# Binder replacements against an anti-sigma factor antagonist

The target is an anti-sigma factor antagonist from Tissierellia, possibly a single domain of it.

Target sequence: MDVIKKDGIFYLSGEFDIFHAGNVESKIMEDYDKKSDLILDFSGVTFMDSTGLGILISMLKELEEDGNTILVKNATKRIKKVFEITELDKVFGIND

Starting minibinder: SKKRKISVKKFLKVIKSLIKKFEKIIKEDPSDEVKEMYRLLLNVEESLKKGNIKNAFDYLKKFIAYLQKYLAKKEQ

Computed backbone of the complex, before any changes:
Amino acid sequence: MDVIKKDGIFYLSGEFDIFHAGNVESKIMEDYDKKSDLILDFSGVTFMDSTGLGILISMLKELEEDGNTILVKNATKRIKKVFEITELDKVFGIND
Amino acid sequence: SKKRKISVKKFLKVIKSLIKKFEKIIKEDPSDEVKEMYRLLLNVEESLKKGNIKNAFDYLKKFIAYLQKYLAKKEQ
């Protein structure tokens, strides 16, 4: 799974699961500007499971200390379902 | 200027919705797995009400893992 930061947005691509997530959290948190919300572009994310959701929750836990949140943009219909099944779509701005 | 952030109130609303759904699911499937997921949701709710945000997130991660396994079993 690859992470590219451009214009304050982190673009994720690939499979967001236990086998492919690797150092995604550390890569994002290393470059994240702590003065703003974390914006993740999911247009390249082809699969996600509980490991991916768990990583998002771990990052959200850290961001809340600074009063910031995570916004997930451009998720495909398939990936939106993963958030909706857990009702986390309301938390991460999935349908905005 | 106010920062946008996830609020405990919004999270609590989501957890309460899930608890209501699982009250219905238990009636259809009173398995130990469903009961454990329900117990995890109750622990998330209690943790949020006490302001123990770290524990709430830990319980939620466990619930999510259980739910995805449960749904995968049902889909075959």

Every structure and binding outcome here is computed rather than measured.

## I6Y, L18N and I64N

In the binder's first helix, I6 has no steady partner and L18 touches target T86 and E87. Third-helix I64 meets target S50 and L53. Is this mutant predicted to bind better or worse than the starting baseline?

Worse. It finds no reliable pose, perhaps because two polar asparagines displace greasy interface side chains.

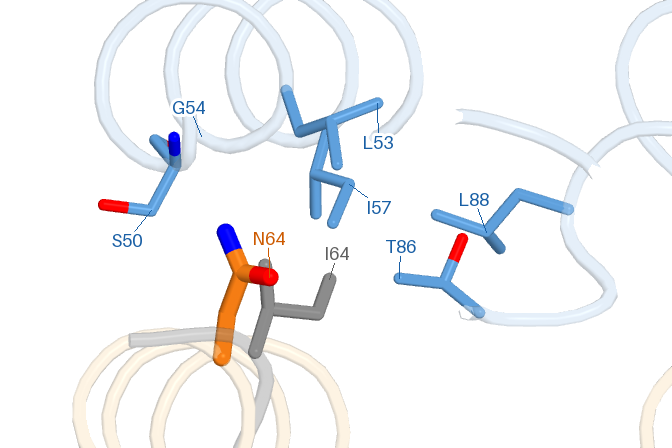
I64N overlaid on the earlier pose near target S50 and L53, with the old side chain gray, the new orange and target residues blue. These views use one predicted model apiece and draw its polar contacts as dashes; the description keeps to bonds found in a majority of the models.

## K3R, V14A and K61I

First-helix K3 touches target G67, and V14 meets target E87 and K90. The binder's third-helix K61 lies against target G54 and I57, hydrogen-bonding to S58. True or false: the prediction favors these replacements.

False; modelled binding is about unchanged. R3 only grazes the target, A14 keeps just target E87, and I61 trades the hydrogen bond for packing on target S58. The lost contacts may be dispensable here.

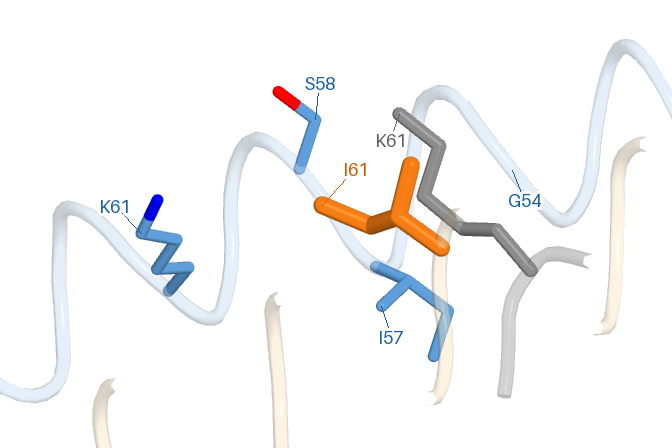
K61I beside target G54, I57 and S58.

## L18Y and Q68F

Binder L18 rests on target T86 and E87. Third-helix Q68 touches target D49 and hydrogen-bonds to the S50 backbone. Would these replacements mature predicted affinity?

No, it stays flat. Y18 hydrogen-bonds to the backbone of target I85 and T86, and F68 reaches target L53, V82 and T86. Losing the hydrogen bonds from binder Q68 and S17 may offset this.

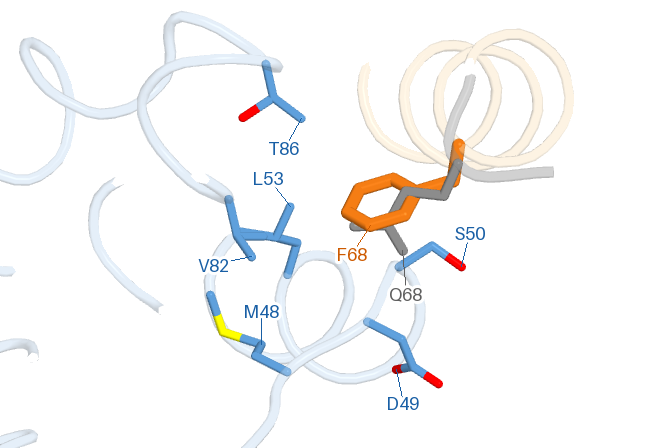
Q68F among target S50, L53, V82 and T86.

## K5R and F57H

First-helix K5 has no steady contact, while third-helix F57 packs against target I57 and K61. Are these replacements tolerated without loss of predicted affinity?

No, it falls, and the pose becomes uncertain. Histidine may be too polar beside target I57, though K5R could contribute.

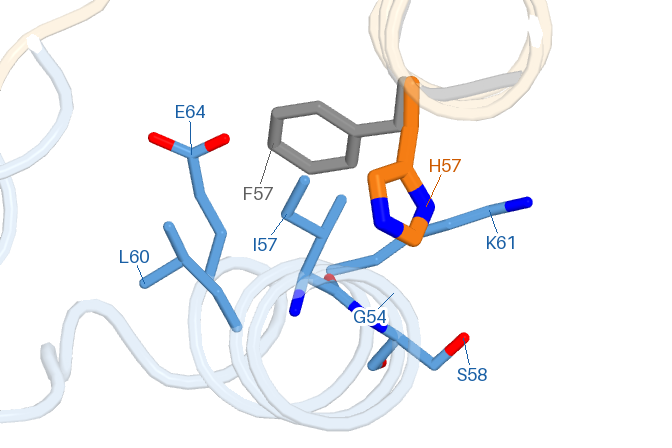
F57H overlaid on the earlier pose near target I57 and K61.

## S7L and I53M

First-helix S7 makes no lasting contact, and third-helix I53 just brushes target E64. Is predicted binding up, down or flat?

Up, by a large margin. L7 and M53 both pack against target E64, as binder F57 now does, and binder K3 gains a hydrogen bond to target N68. The nonpolar pair probably covers the glutamate's carbon stem. Both replacements carry forward into the new baseline.

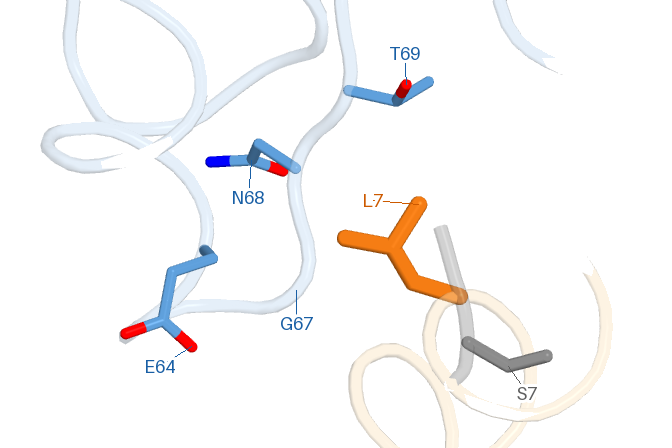
S7L beside target E64 and G67.

## K3R and K61Y

Binder K3 now salt-bridges target D37, touches G67 and hydrogen-bonds to N68. Binder K61 meets target G54, I57 and S58. How is modelled binding affected?

Negatively. R3 keeps only the salt bridge, and Y61 only target G54. A rigid ring may follow the target helix less well than flexible lysine.

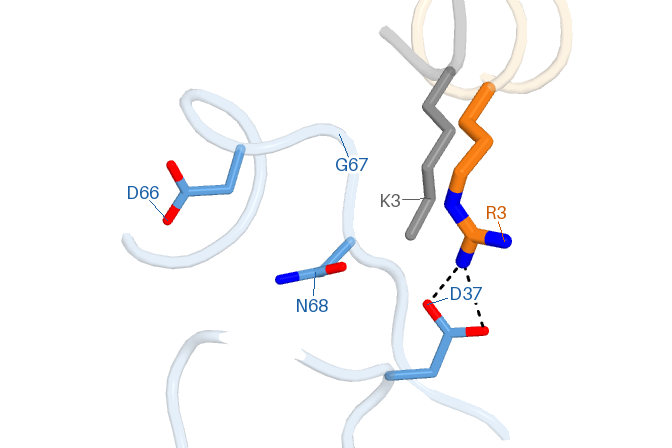
K3R near target D37, G67 and N68.

## K3R, R4Q and Q68H

Binder K3 holds target D37, G67 and N68, neighboring R4 salt-bridges target E64, and Q68 hydrogen-bonds to target S50. Should this mutant bind better or worse than the baseline?

Worse, by prediction. R3 loses target N68, Q4 offers target E64 only neutral hydrogen bonds, and H68 touches target D49 and S50 without bonding. The missing charge pair is one plausible cause.

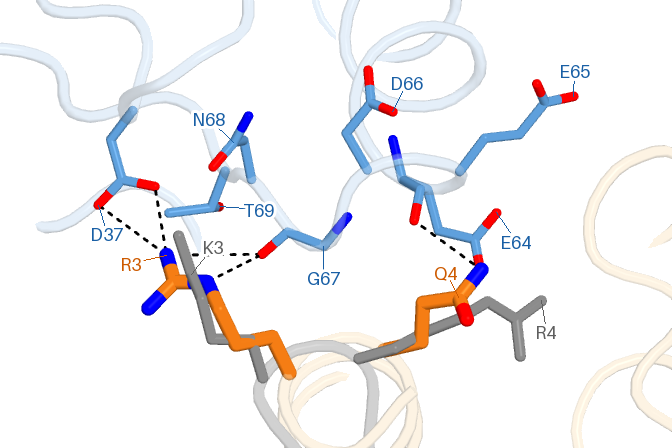
K3R and R4Q near target D37, E64 and G67.

## V14A and F57L

Binder V14 touches target E87 and K90, while F57 spans target I57, L60, K61 and E64. True or false: these smaller side chains favor computed binding.

False; it stays about level. A14 lets go of target K90 and L57 of target E64, but binder L60 settles against target I57 and L88. Position 57 apparently needs no aromatic ring.

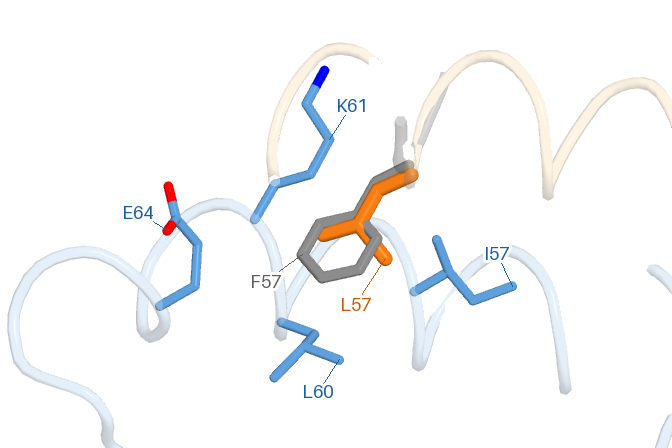
F57L against target I57, L60 and K61.

## L60M and K61Y

In the third helix, L60 grazes target I57 and L88, and K61 contacts target G54, I57 and S58. Do these count as affinity-maturing replacements?

No, predicted affinity erodes. M60 packs against target L88, but Y61 again retains only target G54. Two setbacks now cast suspicion on that tyrosine, though neither isolates it.

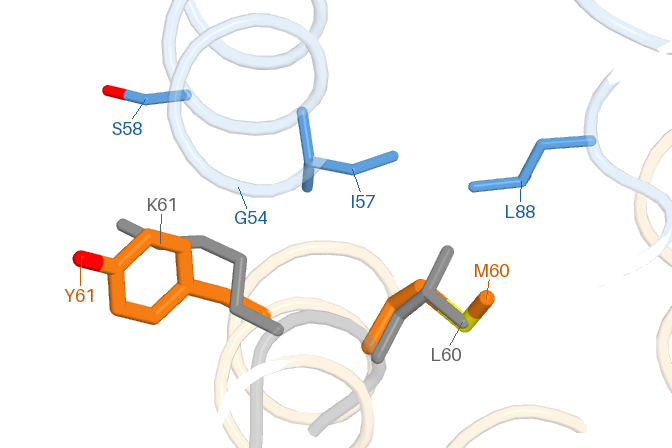
K61Y and L60M near target G54, I57 and L88.

## R4Q and I64A

Binder R4 salt-bridges target E64, and binder I64 packs against target S50, L53 and L88. Does predicted affinity survive these replacements?

No, the loss is large. Q4 keeps just a hydrogen bond to target E64, and A64 hardly reaches the target. Losing the charge pair may be costly, particularly with packing thinned elsewhere.

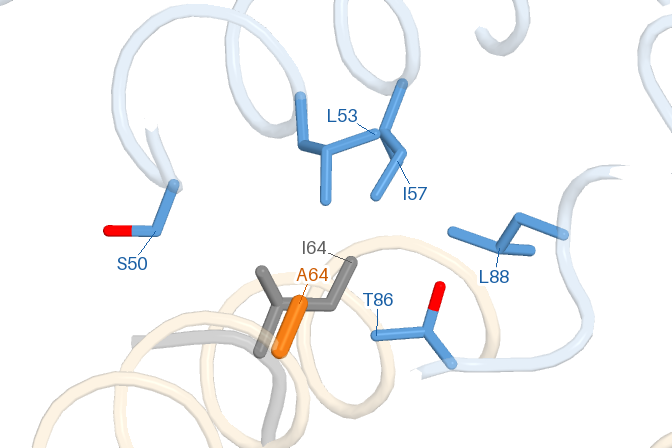
I64A facing target S50, L53 and L88.

## S1H and K3Y

The binder's terminal S1 skims target D66, while K3 engages target D37, G67 and N68. Up, down or flat for computed binding?

Sharply down. H1 has no steady partner, Y3 keeps only target G67, and binder M53 and F57 leave target E64. Uncharged tyrosine cannot form the salt bridge that probably anchors this end.

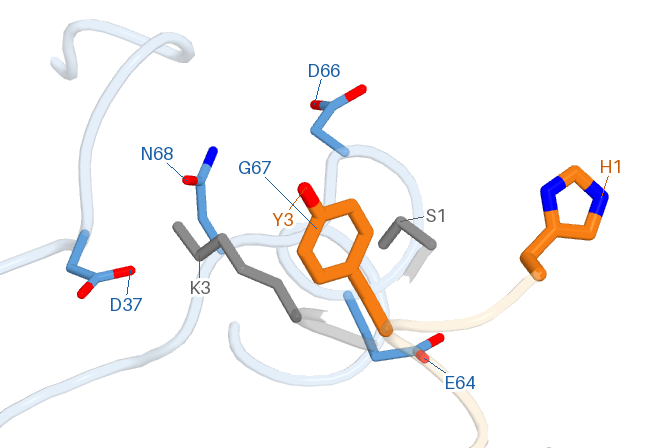
K3Y and S1H near target D37, D66 and G67.

## R4A, S17K and L18F

Along the first helix, R4 salt-bridges target E64, S17 hydrogen-bonds to target E87, and L18 touches target T86 and E87. What happens to predicted binding?

It suffers greatly. K17 gains a salt bridge to target E87 and F18 keeps leucine's partners, but A4 cannot pair with target E64, which also loses binder M53. Again, that glutamate looks important.

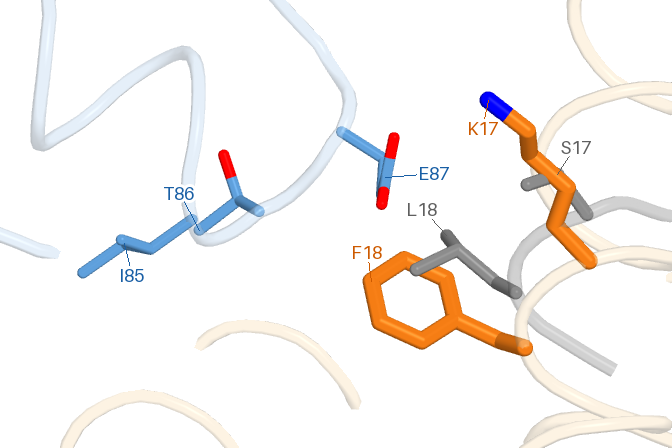
L18F and S17K beside target T86 and E87.

## K3R and Q68I

Binder K3 contacts target D37, G67 and N68, and Q68 hydrogen-bonds to target S50. Is the mutant expected to bind better or worse?

Worse. R3 preserves all three contacts, whereas I68 merely touches target S50, and binder L18 slips off target T86. Short, branched isoleucine may neither bond nor reach far enough.

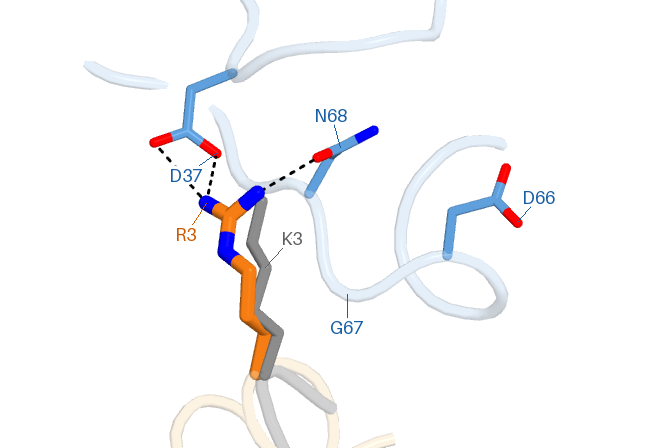
K3R with target D37, G67 and N68.

## V14I and K61M

Binder V14 lies on target E87 and K90, and binder K61 packs along target G54 and I57, hydrogen-bonding to S58. True or false: these replacements help modelled binding.

False; they hinder it. Both keep their neighbors, though M61 lacks the hydrogen bond. The mutant with K61I lost that bond harmlessly, so the contacts leave this drop unexplained.

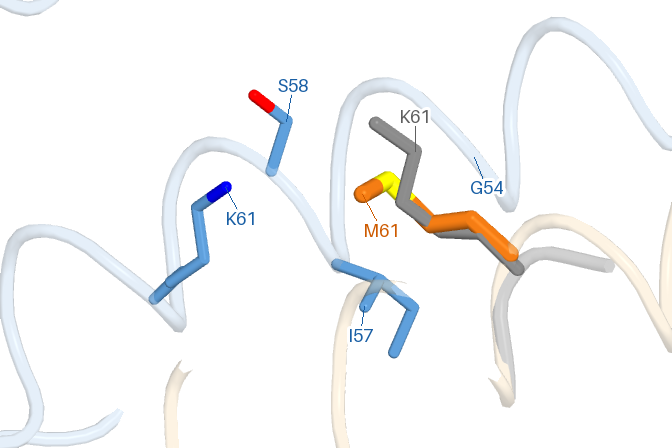
K61M along target G54, I57 and S58.

## F57R, I64M and L67F

In the third helix, F57 covers target I57, L60, K61 and E64. Binder I64 meets target S50, L53 and L88, and L67 touches target I85. Would these replacements mature computed affinity?

No, it erodes severely, and no convincing pose emerges. Arginine's charge beside target I57, L60 and K61 is a likely problem, although F67 might also crowd the interface.

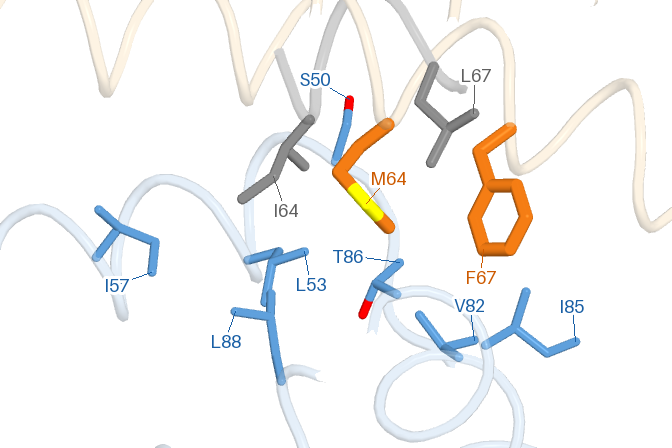
I64M and L67F near target L53, I85 and L88.

## I64M and Q68R

Binder I64 sits against target S50, L53 and L88, and Q68 hydrogen-bonds to target S50. Is this pair tolerated without predicted loss?

Yes, with affinity about unchanged. M64 adds target G54 and T86, and R68 salt-bridges target D49. Binder K61 loses its hydrogen bond and its hold on target I57, possibly cancelling the gains.

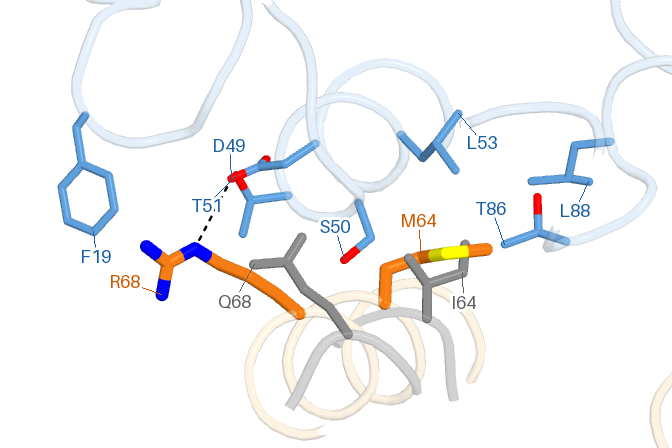
I64M and Q68R near target D49, S50 and L53.

## F57L, I64A and Q68H

Binder F57 spans target I57, L60, K61 and E64, while I64 meets target S50, L53 and L88. Binder Q68 hydrogen-bonds to target S50. Does predicted binding go up, down or stay flat?

Up. L57 releases target E64 and A64 makes only faint contact, while H68 packs against target S50, V82 and I85, hydrogen-bonding to the V82 backbone. None of these replacements belonged to an improved mutant before, so they probably cooperate, perhaps with smaller side chains letting histidine settle differently. All three join the baseline.

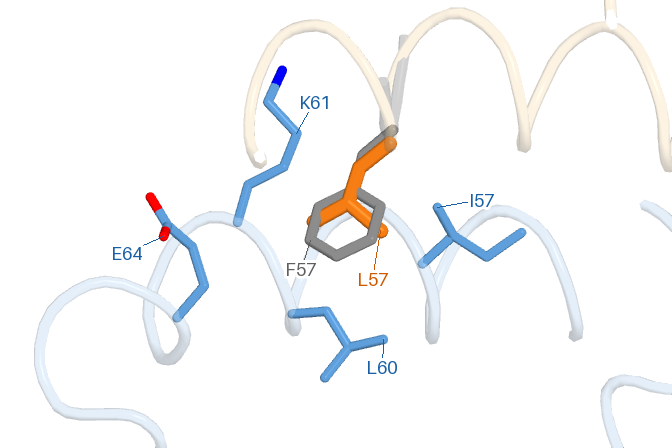
F57L beside target I57, L60 and K61.

## K3R and L18A

Binder K3 still engages target D37, G67 and N68, and L18 covers target T86 and E87. How does computed binding respond?

It declines. R3 matches lysine's contacts, but A18 loses target T86, suggesting that this position needs more bulk.

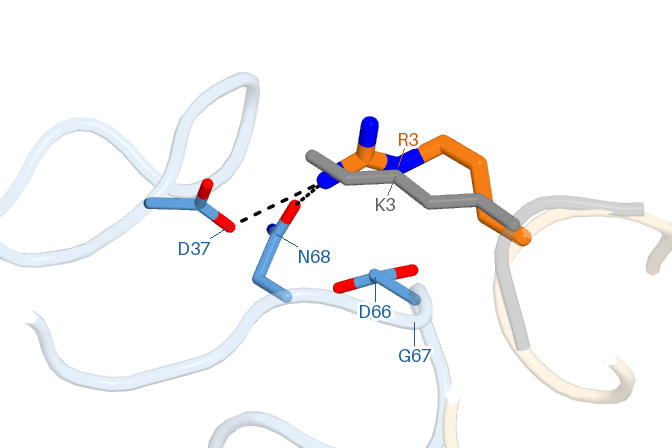
K3R facing target D37, G67 and N68.

## What this target wants

The best design carries S7L, I53M, F57L, I64A and Q68H, and is predicted to bind far better than the start.

Final sequence: SKKRKILVKKFLKVIKSLIKKFEKIIKEDPSDEVKEMYRLLLNVEESLKKGNMKNALDYLKKFAAYLHKYLAKKEQ

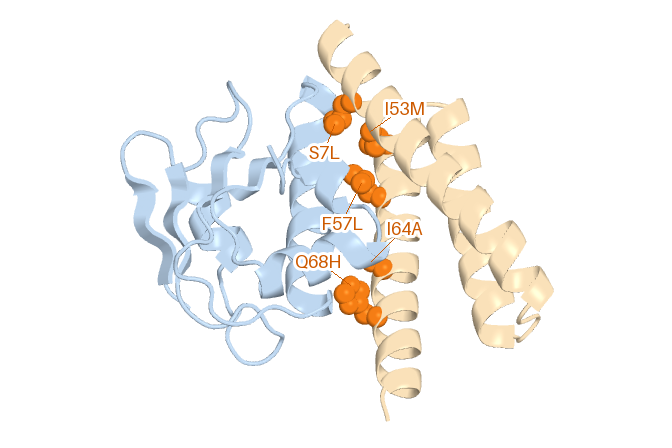
The final complex, with the target pale blue, the binder pale orange and replaced side chains as orange spheres.

The predictions favor positive charge at the binder's tip, with K3 facing target D37 and R4 facing target E64. They also favor nonpolar L7 and M53, introduced together, around that glutamate.

In the first helix, binder F11 covers target L60 and V91, L18 supplies bulk against target T86, and S17 and K21 give target E87 polar partners. In the third, position 57 suits leucine or phenylalanine, D58 pairs with target K61, and lysine remains the preferred choice at binder position 61. Binder L67, H68 and L71 gather around target I85, although A64 and H68 are favored only together and alongside L57.

The predictions discourage removing the charge at binder position 3 or 4, placing histidine or arginine at 57 or tyrosine at 61, and shrinking 18. Each warning comes from combined replacements, so each remains an inference.